Researcher: The target is the FKBP-type PPIase domain of trigger factor from Mycoplasmoides gallisepticum.

Target sequence: GDIAFLDFSGEIDNKAFEGGKAKNYELEIGSNSFIPGFEDQMVGMKVGEKRDLNLTFPKDYHEKTYAGKPVLFKVKLNSIKEVQLP

Starting antibody Fv: VH: QVHLVQSGSELKKPGASVKVSCKASGYPLEIYYIKWVRQAPGQGLEWMGWIQPDGENPAYAQGFTGRFVFSLDTSVDTAFLEISSLKTEDTGIYYCATRVYSPIDPETNRYAFGEVWGRGTLVTVSS VL: QSVLTQPPSASGTPGQSVNISCSGSSSITYRPAIYWYQQLPGTAPKLLIYRDNLRFSGVPDRFSGSKSDTSASLAISGLRSEDEADYYCATVEIYFNRYLFGGGTKLTVL

Predicted structure:
């Protein structure tokens, strides 16, 4: 039930792409709002830590120009809030 | 108690502009993303995009780039949606929404999770 | 423009159960979280279910959510007349600034 607040920027073929960056984005842990592996590669990150995540868009991704392409996300974990669960 | 108070209904002609406001009251001083959603008469919900607190990084869904501008005035805790060159198909109810994190025990970093919506602003575009 | 497909309508009688489906991209390997919203006539949407199956605060336990590889479902047991509303599934995909709503399902309680 935690919310991670993070900065991220993504690159495909060493170029930024639309929607690939944000500051202090509110990531609900477990939401899978990023492509597979994103949250798994964040495991163990500490507040203030920066980490590079190497991921690949699914081959059947609905945006064909990105399907199957490697992407590099540069992530900084700014803070975490522990939220009440039902 | 967090409220999002939206400005009143608007009646406009095609080609005009409109600016809808969304004021946060009772909102924690931490600034969070504000989302915008449109609902045409008798239709479903349509996500328009969002703006983060620094106001410098609005994101627009496909179909809402160009005539739609999100902005934020932090001095009065108010988000704005401006629509230029209005078309009759812009008729609809425009909602703002945000996630809220109400402290239960800030010393232990525990928060109640919430989501708050404005009551909507009807924009009617008619010749 | 919706990639989330819902039946346009559903119906049930008081006391029965109904399921409202929400299907997105089939056969893909990723599974973005599904949210469910209720919209009563003349009101703003209200969050019922977040992250597939978690009930939002104050939501009765007769509302439940589930998700499989290809679809999600909102189940409403013990139907009541006040459940008559429009129901929307939603998902978030950050890479393209997409917060997607399904087309909505009008639930009638007969």
């Amino acid at each position: 039930g935690d919310i991670a607040f993070l900065d991220f920027s993504g690159e495909i073929d060493n170029k930024a792409f639309e929607g690939g960056k944000a500051k202090n984005y509110e990531l609900e842990i477990g939401s899978n709002s990023f492509i597979p592996g994103f949250e798994d590669q964040m495991v163990g990150m500490k507040v203030g830590e920066k980490r590079d995540l190497n991921l690949t868009f699914p081959k059947d991704y609905h945006e064909k120009t990105y399907a199957g392409k490697p992407v590099l996300f540069k992530v900084k974990l700014n803070s975490i809030k522990e939220v009440q669960l039902p | 108690q967090v409220h999002l108070v939206q400005s009143g209904s608007e009646l406009k002609k095609p080609g005009a502009s409109v600016k809808v406001s969304c004021k946060a009251s009772g909102y924690p001083l931490e600034i969070y993303y504000i989302k915008w959603v449109r609902q045409a008469p008798g239709q479903g919900l349509e996500w328009m995009g969002w703006i983060q607190p620094d106001g410098e990084n609005p994101a627009y869904a496909q179909g809402f780039t160009g005539r739609f501008v999100f902005s934020l005035d932090t001095s009065v805790d108010t988000a704005f949606l401006e629509i230029s060159s209005l078309k009759t198909e812009d008729t609809g109810i425009y909602y703002c929404a945000t996630r809220v994190y109400s402290p239960i025990d800030p010393e232990t970093n525990r928060y109640a999770f919430g989501e708050v919506w404005g009551r909507g602003t009807l924009v009617t575009v008619s010749s | 423009q919706s990639v989330l497909t819902q039946p346009p309508s559903a119906s049930g009688t008081p006391g029965q159960s109904v399921n409202i489906s929400c299907s997105g991209s089939s056969s893909i390997t990723y599974r973005p979280a599904i949210y469910w919203y209720q919209q009563l006539p003349g009101t703003a949407p209200k969050l019922l279910i977040y992250r597939d199956n978690l009930r939002f605060s104050g939501v009765p336990d007769r509302f439940s959510g589930s998700k499989s590889d290809t679809s999600a479902s909102l189940a409403i047991s013990g139907l009541r007349s006040e459940d008559e509303a429009d129901y929307y599934c939603a998902t978030v995909e950050i890479y393209f600034n997409r917060y997607l709503f399904g087309g909505g399902t009008k639930l009638t309680v007969l």

Modeller: Every structure and binding outcome here comes from computation, not measurement.

Researcher: I number each chain sequentially, marking antibody residues H: (heavy) or L: (light) and leaving target residues bare. The first mutant has L:R55F and L:I94Y. L:R55 grazes P86, while L:I94 contacts F8, Y25 and F34 and shares a backbone hydrogen bond with S33. Does the pair cost any binding?

Modeller: No, predicted binding holds about level, and the parent sequence stays. L:F55 brushes L85, and L:Y94 rests against S33 and F34 without the backbone bond. The isoleucine's particular contacts may be dispensable.

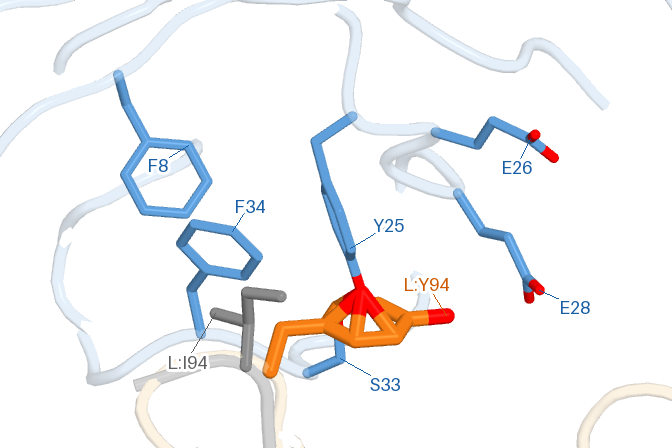
L:I94Y near F8, Y25, S33 and F34, with the old side chain gray, the new one orange and target residues blue. These views use one predicted model apiece and draw its polar contacts as dashes; the text follows the consensus of the predictions, so the two can differ.

Researcher: Next come H:Q52N, L:L54I and L:V92I. H:Q52 hydrogen-bonds to the K23 backbone, L:L54 has no stable contact, and L:V92 touches S33. Is this mutant tighter or looser than the parent sequence?

Modeller: Tighter, by prediction, so all three carry forward. H:N52 and L:I92 only skim K23 and S33, respectively, but L:I54 in CDR-L2 meets L85. That hydrophobic contact may help, though no substitution is isolated.

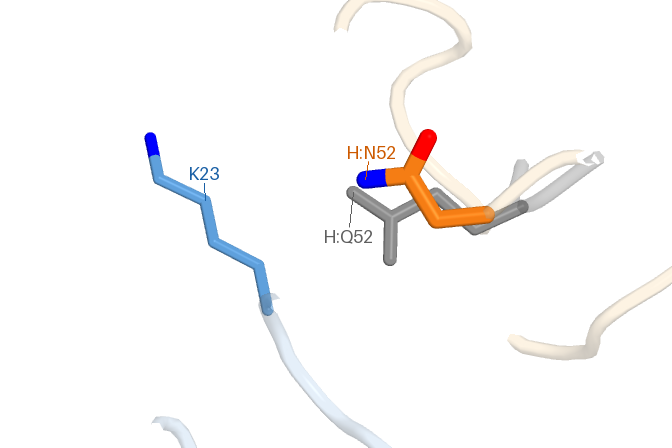
H:Q52N beside target K23.

Researcher: L:F56 makes no lasting contact, and L:R98 hydrogen-bonds to H62. Is L:F56P with L:R98L favourable?

Modeller: No, it is computed to be unfavourable. L:P56 grazes P86, and L:L98 loses hold of the target. Leucine's side chain cannot hydrogen-bond, which may explain the decline.

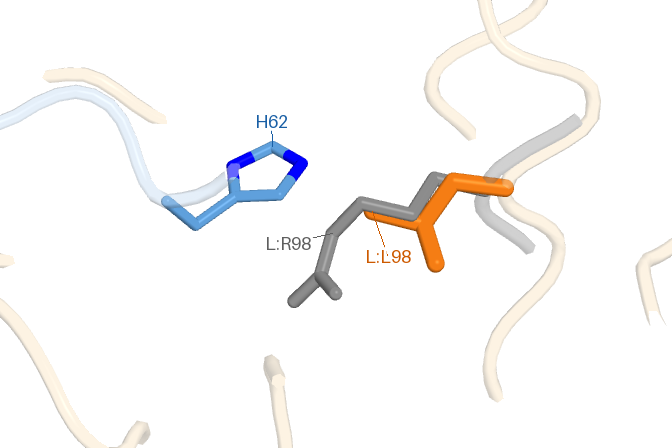
L:R98L with target H62.

Researcher: L:A33 shares a backbone hydrogen bond with S31. L:Y95 sits among F17, F34, I35, F57 and F73, bonding to the I35 backbone. How would L:A33G with L:Y95R change the interaction?

Modeller: It would greatly weaken it in the model. L:G33 loses S31, and L:R95 turns to Y61 and H62, hydrogen-bonding to the latter. A charged side chain probably suits the aromatic pocket poorly, though the glycine may also contribute.

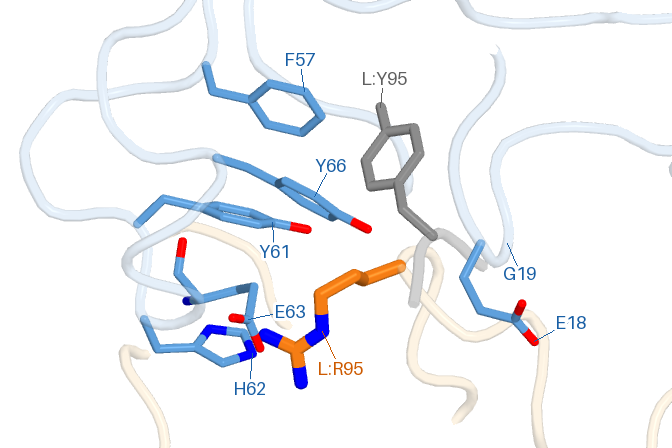
L:Y95R with target F57, Y61 and H62.

Researcher: H:Y101 lies against I3, F5, K81 and V83 and hydrogen-bonds to E26. L:R55 has no steady partner, and L:R98 bonds to H62. Would H:Y101F, L:R55Y and L:R98N be worth keeping?

Modeller: No, predicted binding declines. H:F101 retains the packing but lacks the hydroxyl for E26, L:Y55 brushes L85, and L:N98 loses H62. Either missing hydrogen bond could matter.

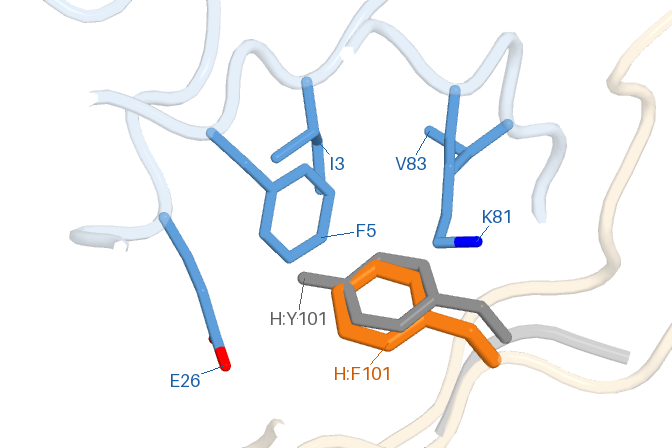
H:Y101F among target I3, F5, E26, K81 and V83.

Researcher: L:P32 lightly touches S31 and N32, while L:I94 contacts F8, Y25 and F34. Do L:P32S and L:I94G cost us anything?

Modeller: No, they gain predicted binding and join the parent sequence. L:S32 hydrogen-bonds to the N32 backbone, L:G94 pairs backbones with S33, and L:R31 gains a bond to N32. Removing bulk and proline's constraint may let CDR-L1 and CDR-L3 settle against this target loop.

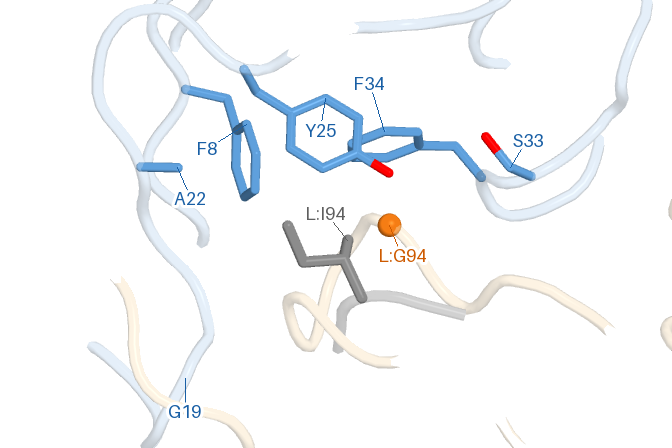
L:I94G near target F8, Y25, S33 and F34.

Researcher: H:N52 skims K23 and N24, and framework residue L:Y50 contacts L85. Is the mutant with H:N52L and L:Y50H tighter or looser?

Modeller: Much looser, the prediction says. H:L52 rests against K23, L:H50 still meets L85, and L:R31 loses a bond to N32. These modest shifts don't explain so large a drop.

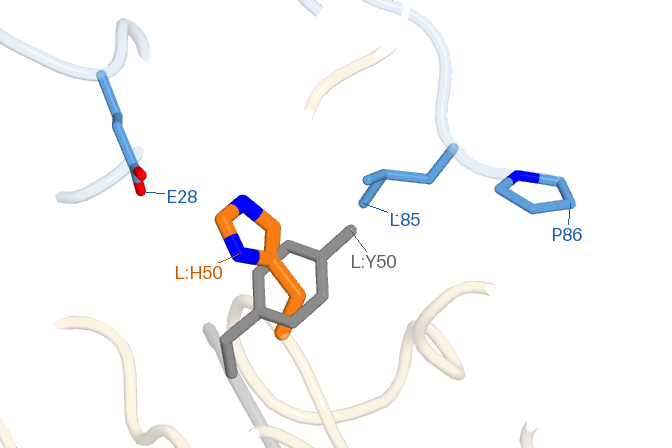
L:Y50H with target E28, L85 and P86.

Researcher: L:E93 hydrogen-bonds to Y61 and H62, and L:G94 to the S33 backbone. Are L:E93N and L:G94L favourable together?

Modeller: No, they are predicted to be strongly unfavourable. L:N93 loses its bonds and merely grazes S33. L:L94 keeps the backbone bond and adds contact with Y25 and F34, but L:R31 loses contacts with N32. Both the missing glutamate and crowding at L:94 are plausible causes.

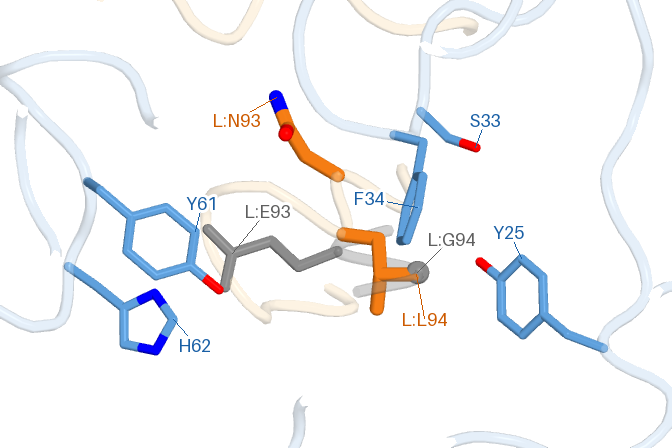
L:G94L and L:E93N with target Y25, S33, F34, Y61 and H62.

Researcher: H:R99 forms a salt bridge with E28, and L:G94 has only its S33 backbone bond. How would H:R99N with L:G94S change the interaction?

Modeller: It would sharply weaken modelled binding. H:N99 hydrogen-bonds to E26 instead, L:S94 adds bonds to Y25 and S33, and L:R31 again loses contacts with N32. The new bonds apparently cannot replace those contacts and the charge pair.

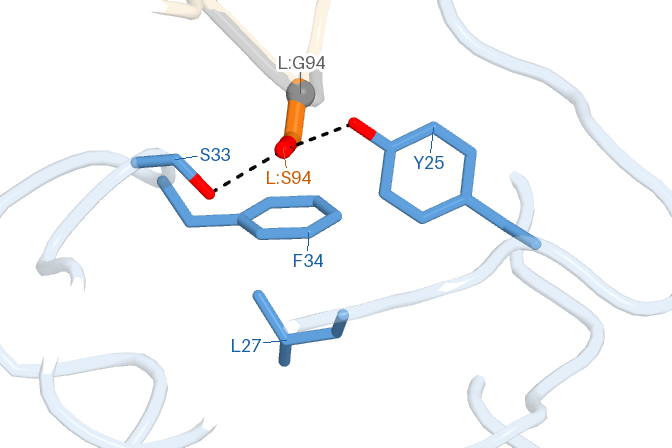
L:G94S near target Y25, S33 and F34.

Researcher: H:N57 touches K23, L:I28 contacts I35, P36, P58 and Y61, and L:R31 bonds to N32 and touches P36. Would H:N57S, L:I28L and L:R31Y be worth adopting?

Modeller: No, expected binding falls. L:Y31 preserves the N32 bonds, but H:S57 loses K23 and L:L28 moves to H62. Leaving the hydrophobic patch around P36 may be part of the cost.

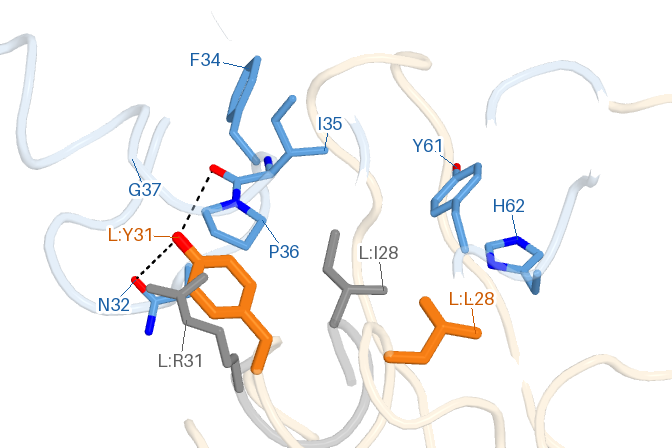
L:R31Y and L:I28L with target N32, I35, P36, Y61 and H62.

Researcher: H:Y32 hydrogen-bonds to K81, H:Y33 contacts F5 and E26 and bonds to the N24 backbone, and L:G94 pairs with S33. Do H:Y32N, H:Y33S and L:G94M cost binding?

Modeller: Yes, the predicted loss is large. Both smaller CDR-H1 residues only brush E26. L:M94 reaches F8, Y25 and F34, while L:R31 loses a bond to N32. Stripping away the aromatic rings probably hurts, and methionine may too.

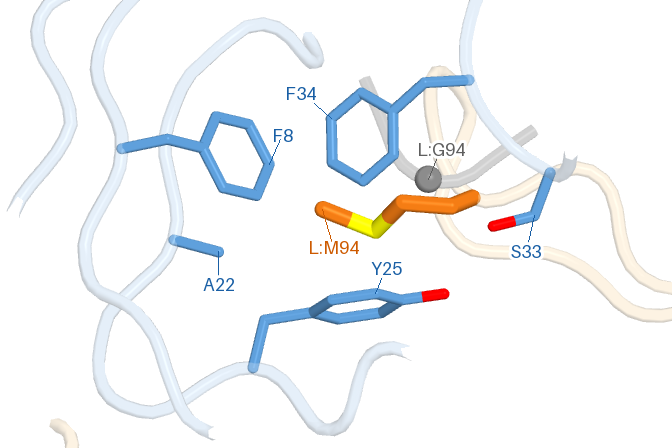
L:G94M near target F8, Y25, S33 and F34.

Researcher: H:N57 touches K23, and L:F96 nestles against F17, Y61 and Y66. Do H:N57Y and L:F96Y make a tighter or looser binder?

Modeller: Looser, as modelled. H:Y57 spreads over K21, A22 and K23, but L:Y96 leaves its aromatic partners for G19. The added hydroxyl may fit that cluster poorly.

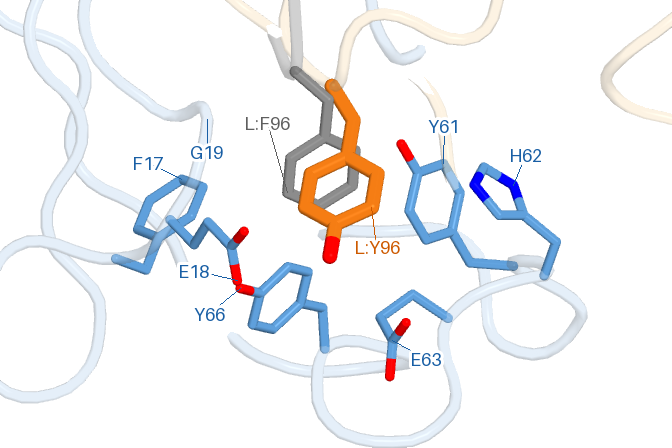
L:F96Y with target F17, G19, Y61 and Y66.

Researcher: H:A112 grazes Q84, and L:I28 contacts I35, P36, P58 and Y61. Is H:A112R with L:I28F favourable?

Modeller: Yes, it is predicted to be, and both enter the parent sequence. H:R112 still only grazes Q84, while L:F28 lies against S33 and Y61. H:N52 gains a bond to the K23 backbone as L:S32 loses its bond to N32. Aromatic contact with Y61 might help, but the contacts don't settle the cause.

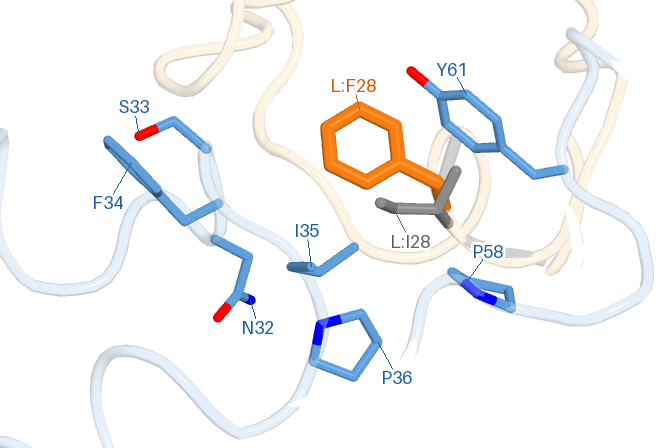
L:I28F with target S33, I35, P36, P58 and Y61.

Researcher: L:F28 now touches S33 and Y61, and L:F96 meets F17, Y61 and Y66. How would L:F28L with L:F96D change things?

Modeller: Computed binding would weaken greatly. L:L28 keeps only Y61, and L:D96 trades the aromatic cluster for a hydrogen bond to H62. A short, charged side chain is probably a poor substitute for the ring.

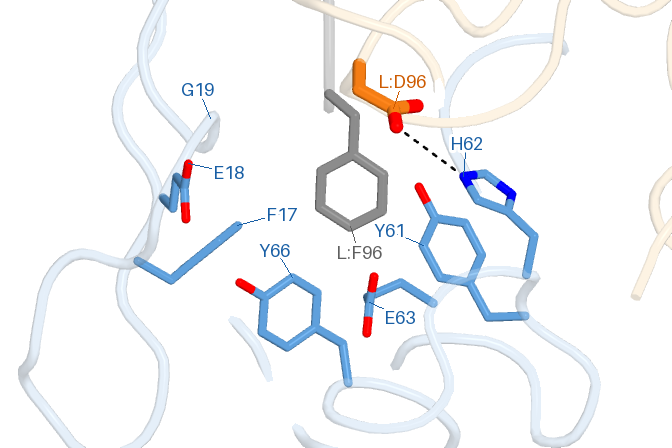
L:F96D with target F17, Y61, H62 and Y66.

Researcher: H:Y33 contacts F5, N24 and E26, H:N57 touches K23, and L:F96 sits in that same cluster. Would H:Y33S, H:N57S and L:F96R be worth keeping?

Modeller: No, predicted binding declines. H:S33 hydrogen-bonds to E26, H:S57 loses K23, and L:R96 forms a salt bridge with E63 while keeping Y66. The polar gains seem not to repay the lost packing.

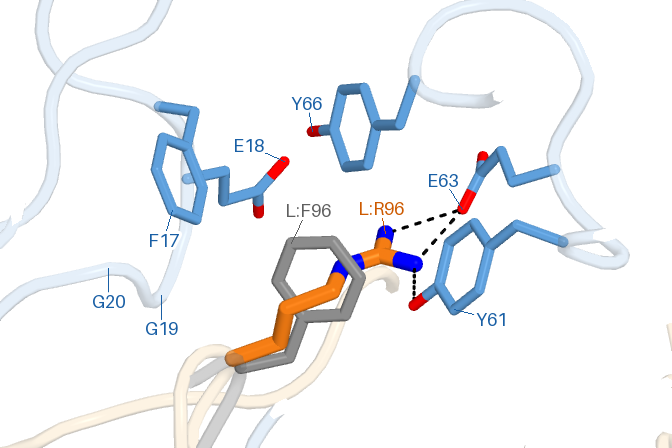
L:F96R with target F17, Y61, E63 and Y66.

Researcher: H:Y101 covers I3, F5, K81 and V83 and bonds to E26. L:N97 hydrogen-bonds to the G19 and K21 backbones. Do H:Y101K and L:N97D cost us anything?

Modeller: Yes, a great deal of predicted binding. H:K101 forms a salt bridge with E26 but gives up the ring's packing, and L:D97 shifts to Y25. H:Y33 also loses contacts. Charge pairing probably cannot replace the ring, though the aspartate may share responsibility.

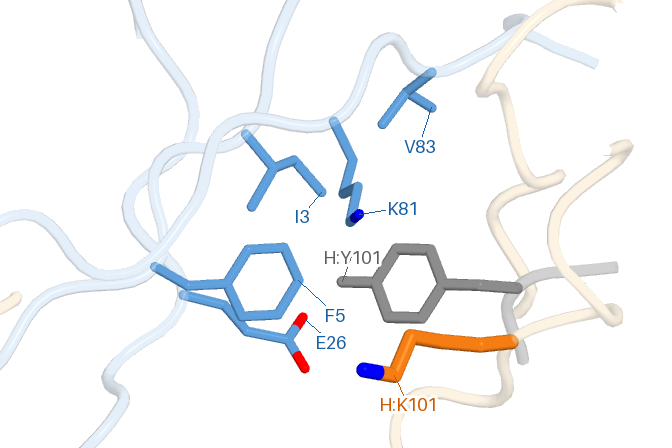
H:Y101K among target I3, F5, E26, K81 and V83.

Researcher: Which design is best overall?

Modeller: The one carrying H:Q52N, H:A112R, L:I28F, L:P32S, L:L54I, L:V92I and L:I94G, which is predicted to bind far better than the start.

Final sequence: VH: QVHLVQSGSELKKPGASVKVSCKASGYPLEIYYIKWVRQAPGQGLEWMGWINPDGENPAYAQGFTGRFVFSLDTSVDTAFLEISSLKTEDTGIYYCATRVYSPIDPETNRYRFGEVWGRGTLVTVSS VL: QSVLTQPPSASGTPGQSVNISCSGSSSFTYRSAIYWYQQLPGTAPKLLIYRDNIRFSGVPDRFSGSKSDTSASLAISGLRSEDEADYYCATIEGYFNRYLFGGGTKLTVL

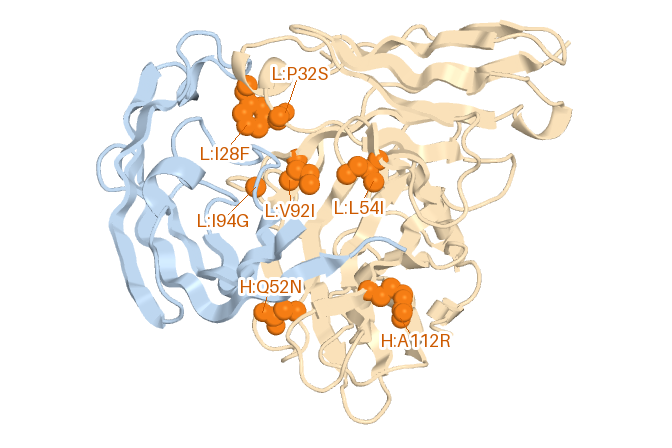
The final complex, with the target pale blue, the binder pale orange and side chains that differ from the start as orange spheres.

Researcher: What does this target want from a binder?

Modeller: Substitutions come in groups here, so individual preferences are inferences. The predictions favour aromatic anchors: L:Y95 among F34, F57 and F73, L:F96 against F17, Y61 and Y66, L:F28 beside Y61, and H:Y33 and H:Y101 on the strands around F5 and E26. Around these, they favour arginine at H:99 for E28, arginine at L:98 near H62 and E63, glutamate at L:93 for Y61 and H62, and asparagines at H:57 and L:97.

Along the target loop from S31 to S33, they favour glycine at L:94 and intact hydrogen bonds from L:R31 and L:A33. They disfavour restoring a side chain at L:94, adding a hydroxyl at L:96, or exchanging the aromatic anchors for small or charged residues, even when a new hydrogen bond or salt bridge appears.